# A minibinder for 4-hydroxy-tetrahydrodipicolinate reductase

The target was 4-hydroxy-tetrahydrodipicolinate reductase from Bdellovibrionales, or possibly one domain of it.

Target sequence: MKKYSILLFGGSGKMGKELQLLINSHNFFSLYKSTGSNLDGIDPKKIDLVIDFSNQKSFCNIIKWSKDNKKFFLSGTTGLTKLDFDLLKTSALTIPVFWSSNMSTGIYLLGLCLDLISKKSKNFNYNIEETHHIEKKDSPSGTAINLSNILNNNNVDSKILSNRKKQELGIHKVDISSPEEGLTLEHKTYNRSLFAKGAMQAAEFLVLQQPGLYKMKNLFS

Starting binder sequence: MKFSQDDLNRLEDGAMEYNKRANEAAARNPGDERAESIVKDMLSVFVDVVVFAMQGPGPADLDEYLSLKRRFERVLKRYKKFAREKGQ

Modelled complex:
Amino acid sequence: MKKYSILLFGGSGKMGKELQLLINSHNFFSLYKSTGSNLDGIDPKKIDLVIDFSNQKSFCNIIKWSKDNKKFFLSGTTGLTKLDFDLLKTSALTIPVFWSSNMSTGIYLLGLCLDLISKKSKNFNYNIEETHHIEKKDSPSGTAINLSNILNNNNVDSKILSNRKKQELGIHKVDISSPEEGLTLEHKTYNRSLFAKGAMQAAEFLVLQQPGLYKMKNLFS
Amino acid sequence: MKFSQDDLNRLEDGAMEYNKRANEAAARNPGDERAESIVKDMLSVFVDVVVFAMQGPGPADLDEYLSLKRRFERVLKRYKKFAREKGQ
């Protein structure tokens, strides 16, 4: 059976450790190397797919290396700048690129539900609340911004409230109300393995693709 | 004039689908410069549409949406003409 060889960035972090476990037990993947952000001495001929869960400051070098060496590139690194999005764009012209700020089936489905509701109702108030651990640097979360964008595209205004609490992995809630009734959509992350499993689904999809830029919606089409 | 989330979703899905079809057509016609040109231009519009969608565009971005839609439609027309001429 052919296995795709993975170079993993951010392997020493909590996400990277979960990914190493899943990669090592996977039928189609094997781990070539796990590193923080160091590219020195890596033979590109030994690698098929780059998985990046490092940080914004390392993103540029990792995606450029992947593009220059014609590798599949999957990243969950958040806090990307405009220049980083330009690198996604230019890299996707030559390699298959997958990027998502949240690799969760449940978050994707939450977005679908919100899209459906906001298309059908103009008489509700929409409030987004997200809660993450105290050390999360971006605020609002990328997921909360995406939910707000879904609403904006359906001509619905919303507010985002961001909370930071010790030991919280992630909660996204959308309160949808009128004077007479209310609906609540809520996603809670119970275990970090959720995102690692999503990244492996994305990797399975991505290695079958032509050059382009892919995201979570493409896993469910 | 406006665009909805459904409009954006349709443009994105169409661009992805026809990027796939353009690549398949080029594979059936190796060395054909028209097929290769269509693949290049379809990929360019597909990637631009996806980045546009990732940025969470709203009503103020209508001109960019319309520009991307027109680019996609022009490449789509070239693809469909090519596919008809090859006996689809």
């Amino acid at each position: 059976m052919k296995k795709y060889s993975i170079l993993l960035f951010g392997g020493s972090g909590k996400m990277g450790k979960e990914l190493q476990l899943l990669i090592n037990s996977h039928n189609f993947f094997s781990l070539y190397k796990s590193t923080g952000s160091n590219l020195d001495g890596i033979d590109p001929k030994k690698i098929d797919l780059v998985i990046d869960f490092s940080n914004q400051k390392s993103f540029c070098n990792i995606i450029k290396w992947s593009k220059d060496n014609k590798k599949f590139f999957l990243s969950g690194t958040t806090g990307l700048t405009k220049l980083d999005f330009d690198l996604l764009k230019t890299s996707a012209l030559t390699i298959p690129v997958f990027w998502s700020s949240n690799m969760s089936t449940g978050i994707y489905l939450l977005g679908l539900c919100l899209d459906l509701i906001s298309k059908k109702s103009k008489n509700f108030n929409y409030n987004i609340e997200e809660t993450h651990h105290i050390e999360k640097k971006d605020s609002p979360s990328g997921t909360a911004i995406n939910l707000s964008n879904i609403l904006n595209n359906n001509n619905v205004d919303s507010k985002i409230l961001s909370n930071r609490k010790k030991q919280e992995l992630g909660i996204h809630k959308v309160d949808i109300s009128s004077p007479e009734e209310g609906l609540t959509l809520e996603h809670k992350t119970y275990n970090r393995s959720l995102f690692a499993k999503g990244a492996m689904q994305a990797a399975e999809f991505l290695v079958l693709q032509q050059p382009g830029l892919y995201k979570m919606k493409n896993l469910f089409s | 004039m406006k665009f909805s989330q459904d409009d954006l979703n349709r443009l994105e899905d169409g661009a992805m689908e026809y990027n796939k079809r353009a690549n398949e057509a080029a594979a059936r016609n190796p060395g054909d410069e028209r097929a290769e040109s269509i693949v290049k231009d379809m990929l360019s519009v597909f990637v631009d549409v996806v980045v546009f969608a990732m940025q969470g565009p709203g009503p103020a971005d209508l001109d960019e949406y319309l520009s991307l839609k027109r680019r996609f439609e022009r490449v789509l027309k070239r693809y469909k003409k090519f596919a008809r001429e090859k006996g689809q």

All structures and binding effects described here were predicted by computation, and none was measured.

## The two binder helices

The first design combined S4E, at a loop serine that grazed target N153, with L43F, at a helix 2 leucine resting against target L93 and P211. Predicted binding was greatly reduced, and the starting binder remained the current lead. No reliable binding arrangement emerged, so it was unclear whether the added charge or the bulkier ring was responsible.

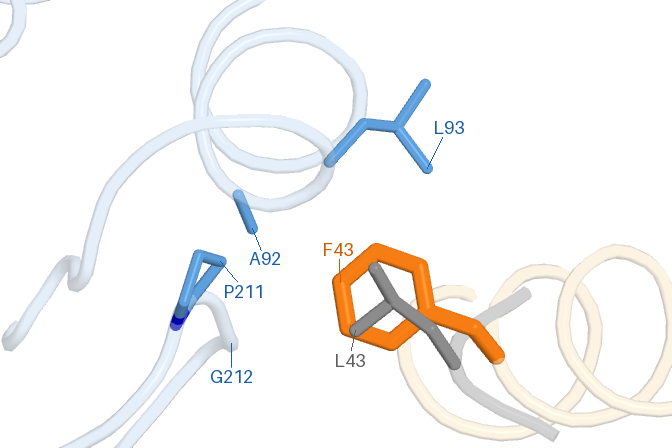
L43F near target A92, L93, P211 and G212, with the old side chain gray, the new one orange and target residues blue. The close-ups each come from a single predicted structure, whose polar contacts are dashed; only those that persist from model to model count as bonds in the text.

Next came M16Q, F46Y and G58I. In helix 1, M16 had lain against target F205, Y214 and N218; in helix 2, F46 had covered target G212 and Y214; and loop residue G58 had brushed target N153. The set was predicted to be neutral and was not kept. Q16 hydrogen-bonded to target N218, Y46 only skimmed target L213 and N218, and I58 found no lasting partner. New packing by binder V50 and P57 may have offset the losses.

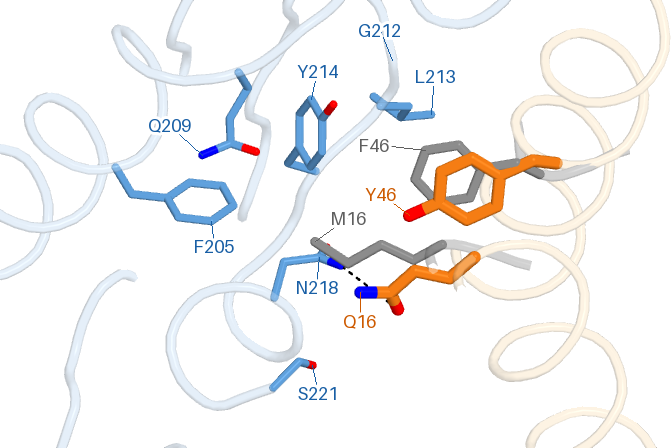
M16Q and F46Y beside target F205, G212, L213, Y214 and N218.

Q5Y, V47M and M54F followed. Q5, in helix 1, had touched target D115 and hydrogen-bonded to target N153. On helix 2, V47 had nestled among target K89, A92, L93 and G212, and M54 among target F85, W99, L213 and K215. This design was expected to be a much weaker binder and could not be placed with confidence. Enlarging three contact residues together may have crowded the interface.

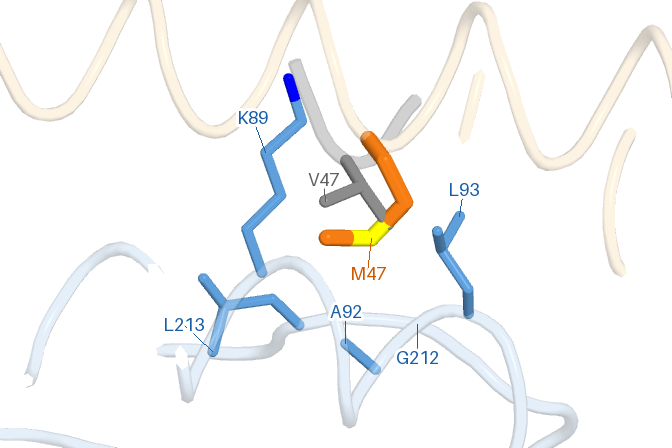
V47M among target K89, A92, L93, G212 and L213.

Q5D and L43K put charges in place of the glutamine bonded to target N153 and the leucine against target L93 and P211. The pair ranked far worse. D5 kept the hydrogen bond but sat near the like charge of target D115. K43 retained the leucine's partners and bonded to the backbone of target L93, while binder E12 and M16 lost some packing. Repulsion between the aspartates and a charge on a nonpolar patch were both plausible costs.

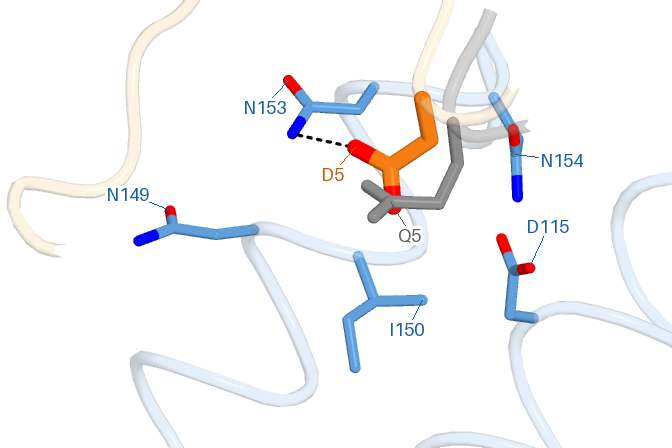
Q5D near target D115, N149 and N153.

Another design joined F3Y, at a loop residue just reaching target N153, to L43F and F46Y, whose original side chains lay over target L93 and P211 and over G212 and Y214, respectively. It was predicted to be strongly deleterious. Y3 remained peripheral, F43 spread onto target A92 and G212, and Y46 bonded to the backbone of target L213. In helix 1, however, M16 came off target F205 and Y214, and E12 stopped packing against target K217. The larger ring at 43 may have shifted how the binder sat.

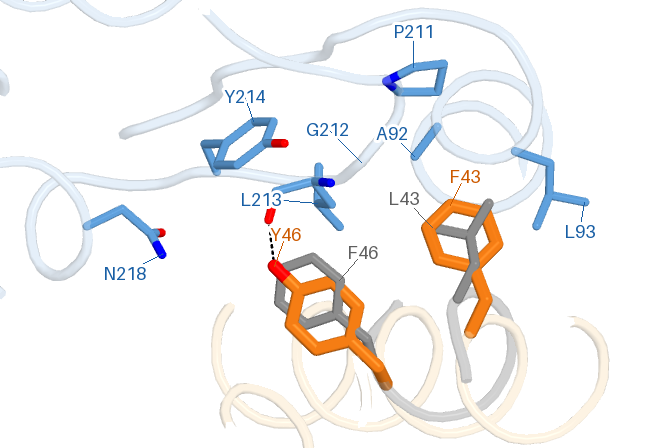
L43F and F46Y against target A92, L93, P211, G212, L213 and Y214.

## The charged contacts and the N-terminal end

Binder E12, in helix 1, formed salt bridges with target K215 and K217. E12I was tried with P57V and P59D, at loop prolines that lightly touched target N153 and target N152 and N155, respectively. Predicted binding fell steeply, and no dependable complex was obtained. Isoleucine cannot pair with lysine's charge, a likely cost, although removing the prolines could also have altered the loop.

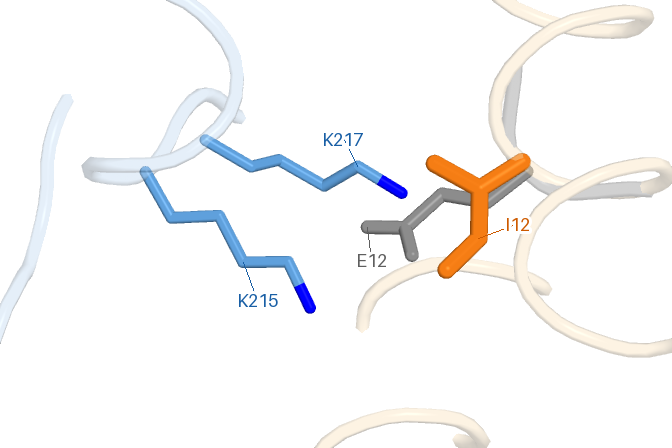
E12I beside target K215 and K217, with the variant laid onto the earlier design's pose.

D13S, L43M and D48K replaced a helix 1 aspartate paired with target K217, the leucine on target L93 and P211, and a helix 2 aspartate paired with target K89. The combination was predicted to be very harmful, and its position on the target was uncertain. Serine gave up a negative charge and lysine reversed another, which probably suited this lysine-rich surface poorly.

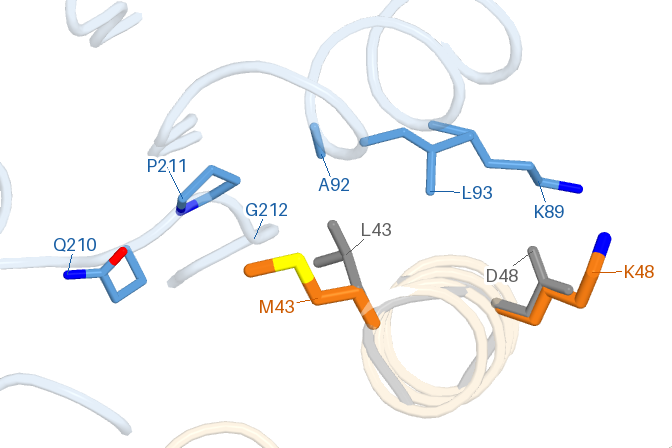
L43M and D48K near target K89, L93 and P211, with the variant superimposed on the earlier design's pose.

K2S altered a loop lysine that grazed target N155, while D48E lengthened the acid paired with target K89. Predicted binding was essentially unchanged, and the current lead stayed. S2 had no stable contact, and E48 leaned against target K89 without the salt bridge. That bridge therefore seemed dispensable, at least while the side chain remained acidic.

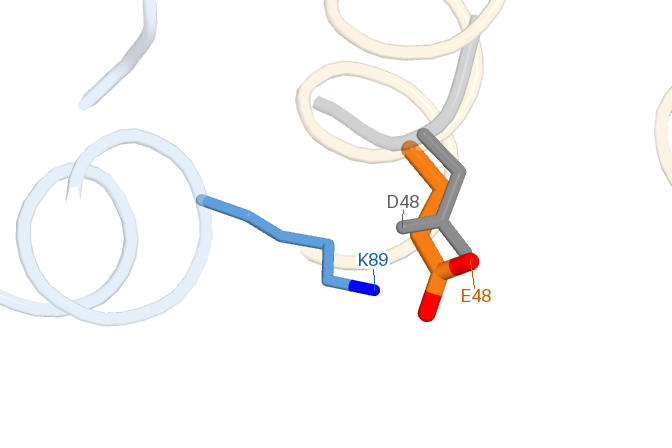
D48E next to target K89.

The same binder lysine near target N155 was changed by K2E, together with E12V at the glutamate bridging target K215 and K217. The design ranked far worse and yielded no trustworthy pose. Since serine had been tolerated at position 2, suspicion fell mainly on the missing acid at 12, though the swaps were not separated.

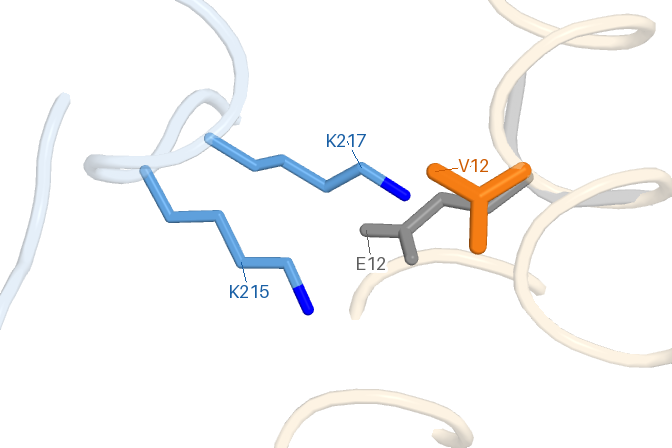
E12V by target K215 and K217, with the variant overlaid on the earlier design's pose.

F3V shrank the loop residue at the edge of target N153. Its partner swap, D6E, extended a helix 1 aspartate that formed a salt bridge with target K119 but lay close to target D115. The two were predicted to be harmless, with no gain to carry forward. V3 stayed marginal, E6 scarcely reached target K119, and binder K2 bonded to the backbone of target N152. Losing a salt bridge may have been balanced by relief from the neighboring like charge.

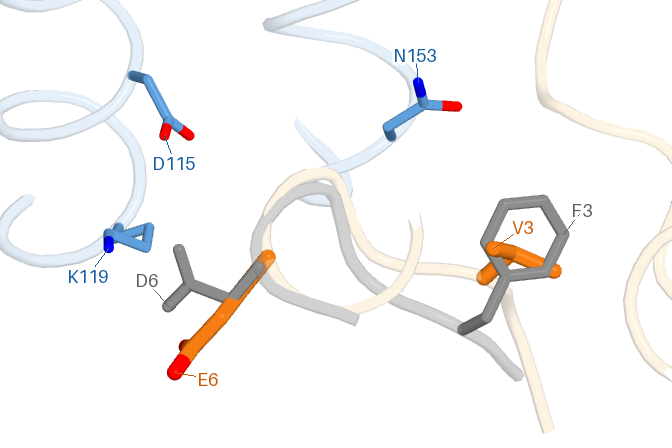
D6E and F3V near target D115, K119 and N153.

## The nonpolar face of helix 2 and the flanking contacts

L43A and V50A trimmed helix 2 where it met target L93 and P211 and target L213, respectively. The result was expected to be a weaker binder. A50 still reached target L213, but A43 only brushed target L93, and binder V47 lost touch with target G212. Alanine probably left too much of this nonpolar surface uncovered.

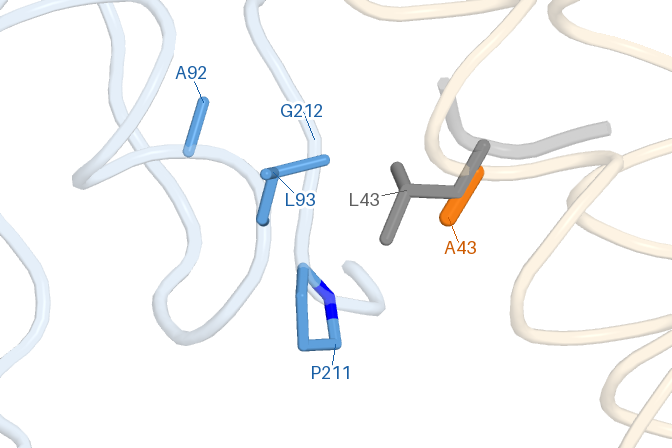
L43A facing target A92, L93, P211 and G212.

Q5N, L43M and M54Y then changed the residues facing target D115 and N153, target L93 and P211, and the target patch of F85, W99, L213 and K215. Predicted binding was sharply reduced. N5 hydrogen-bonded to both of its partners, and M43 kept the leucine's contacts. Y54 bonded to the backbone of target W99 but left target L213, and binder E12 no longer packed against target K217. These contacts did not readily explain so large a drop.

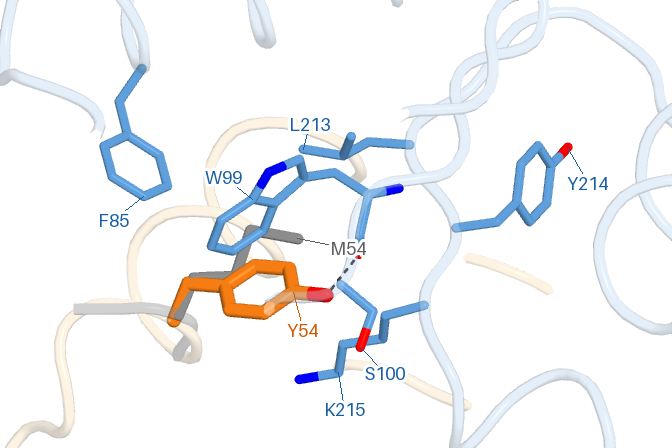
M54Y among target F85, W99, L213 and K215.

Q5N appeared again with E12R, shortening the amide bonded to target N153 and reversing the charge that faced target K215 and K217. The pair was predicted to be highly deleterious, and no convincing complex formed in the model. Arginine would be expected to repel both lysines, consistent with the losses in the other designs lacking E12, but Q5N may have contributed too.

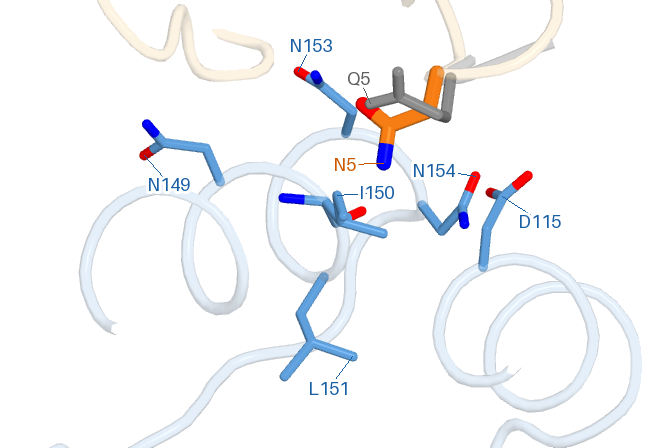
Q5N near target D115, N149 and N153, with the variant placed on the earlier design's pose.

M16R replaced the methionine against target F205, Y214 and N218, and Q55M replaced a helix 2 glutamine that barely reached target N149. Predicted binding was improved, and this design became the current lead, carrying both swaps forward. R16 lay along target F205 and N218 and hydrogen-bonded to target S221, while M55 packed against target F85. Arginine offers a long stalk with a polar tip, and methionine extended the nonpolar face of helix 2. Either could have supplied the gain.

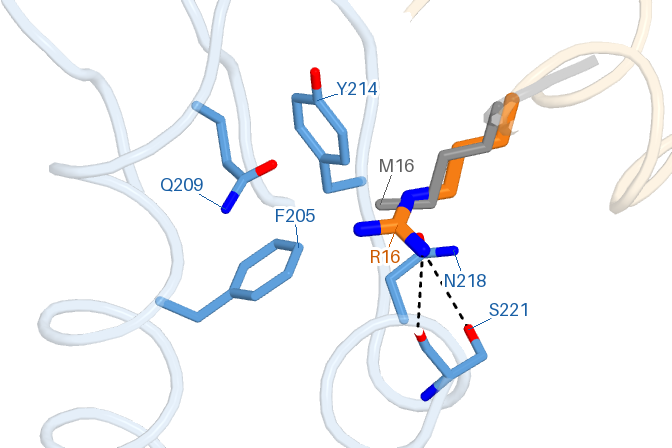
M16R beside target F205, Y214, N218 and S221.

On this background, Q5S, L43M and V50I changed the residues contacting target N153, target L93 and P211, and target L213. The design ranked far worse than the current lead. S5 bonded to target D115 instead of N153, while M43 and I50 kept the old partners. Although binder N9 and V51 gained contacts, R16 lost its packing on target F205 and N218, and binder N23 left target Q210. Helix 1 may have settled less favorably.

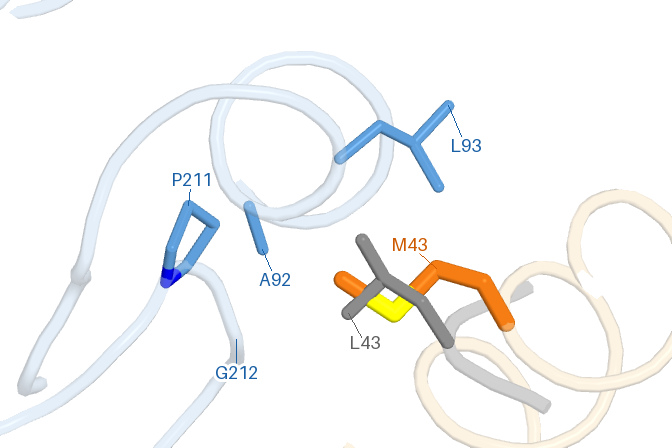
L43M by target A92, L93, P211 and G212.

## The patch around target F85 and W99

R16S, V50I and M54I were combined next. R16 had touched target F205, N218 and S221, V50 had met target L213, and M54 had spanned target F85, W99, L213 and K215. The swaps were predicted to be harmful. S16 only grazed target N218, I50 stayed on target L213, and I54 lost target K215 while keeping the rest. Shorter reach at 16 or 54 was a possible cause, as was extra bulk at 50.

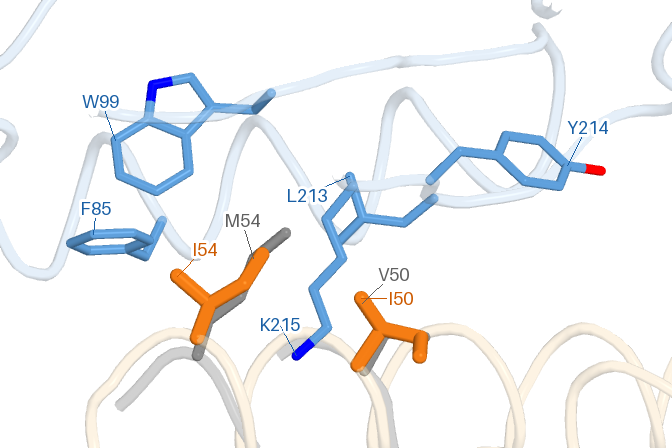
M54I and V50I against target F85, W99, L213 and K215.

F46Q replaced the ring over target G212 and Y214, M54F the methionine on the target patch around F85 and W99, and G56N a loop glycine with no lasting contact. This design was expected to be a stronger binder and became the current lead with all three swaps. Q46 hydrogen-bonded to the backbone of target L213, F54 kept all the methionine's partners, and N56 packed against target N149, although binder D6 lost its packing on target K119. A ring plausibly suited the aromatic patch, but the credit could not be divided. The earlier loss with M54F now seemed more likely to reflect Q5Y or V47M.

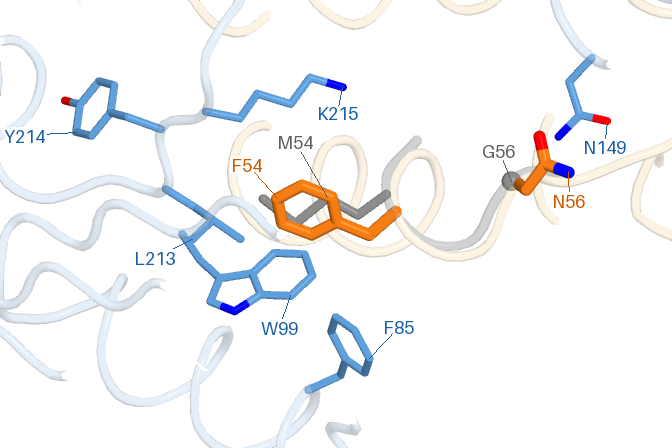
M54F and G56N near target F85, W99, N149, L213 and K215.

A53L enlarged a helix 2 alanine that skimmed target K215, and F54H put a more polar ring where phenylalanine met target F85, W99, L213 and K215. The pair was predicted to be neutral and was not adopted. L53 remained marginal, and H54 held only target W99 and K215. Elsewhere, binder Q5 gained packing on target I150 and a backbone hydrogen bond with target N153, and D6 packed against target K119 again, perhaps compensating.

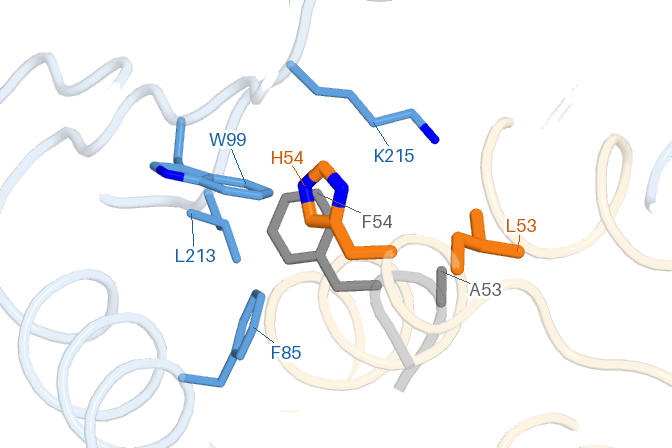
F54H and A53L beside target F85, W99, L213 and K215.

## The whole interface

The best design overall carried M16R, F46Q, M54F, Q55M and G56N. It ranked far better than the starting binder, with a confidently predicted interface.

Final binder sequence: MKFSQDDLNRLEDGAREYNKRANEAAARNPGDERAESIVKDMLSVQVDVVVFAFMNPGPADLDEYLSLKRRFERVLKRYKKFAREKGQ

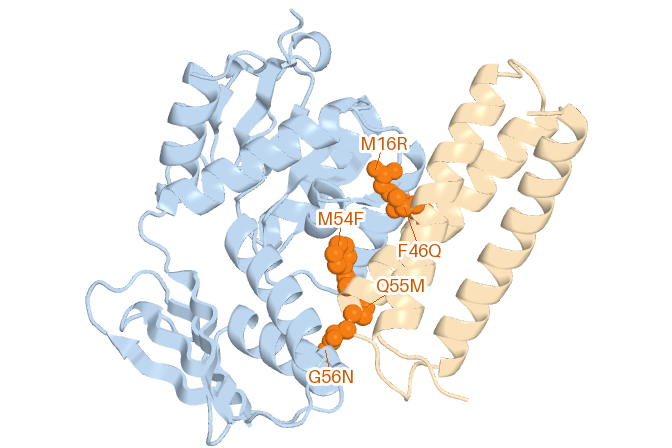
The final complex, with the target pale blue, the binder pale orange and side chains that differ from the start shown as orange spheres.

The predictions favored a nonpolar face on helix 2 bordered by polar and acidic contacts, though swaps always came in groups and each preference is an inference. Leucine suited binder position 43, against target L93 and P211, since every design with a larger, smaller or charged residue there ranked worse. Compact valines at 47, 50 and 51 covered the target surface formed by K89, A92, L93, G212 and L213. Phenylalanine at 54 and methionine at 55 fitted the patch around target F85 and W99. Histidine at 54 was tolerated, whereas the designs with tyrosine or isoleucine lost ground.

Among polar positions, the predictions favored glutamine at 5 for target N153 and glutamate at 12 for target K215 and K217, as every design replacing either fared far worse. Acids at 6, 13 and 48 complemented target K119, K217 and K89, with glutamate acceptable at 6 and 48. Amides at 23, 46 and 56 met target Q210, the L213 backbone and N149. Position 16 accepted long side chains, although R16 was not among the final interface contacts. The changes to avoid, by these predictions, were removing or reversing the acids facing the target's lysines, bringing an acid at 5 close to target D115, and resizing the aliphatic residues at 43, 47 and 50.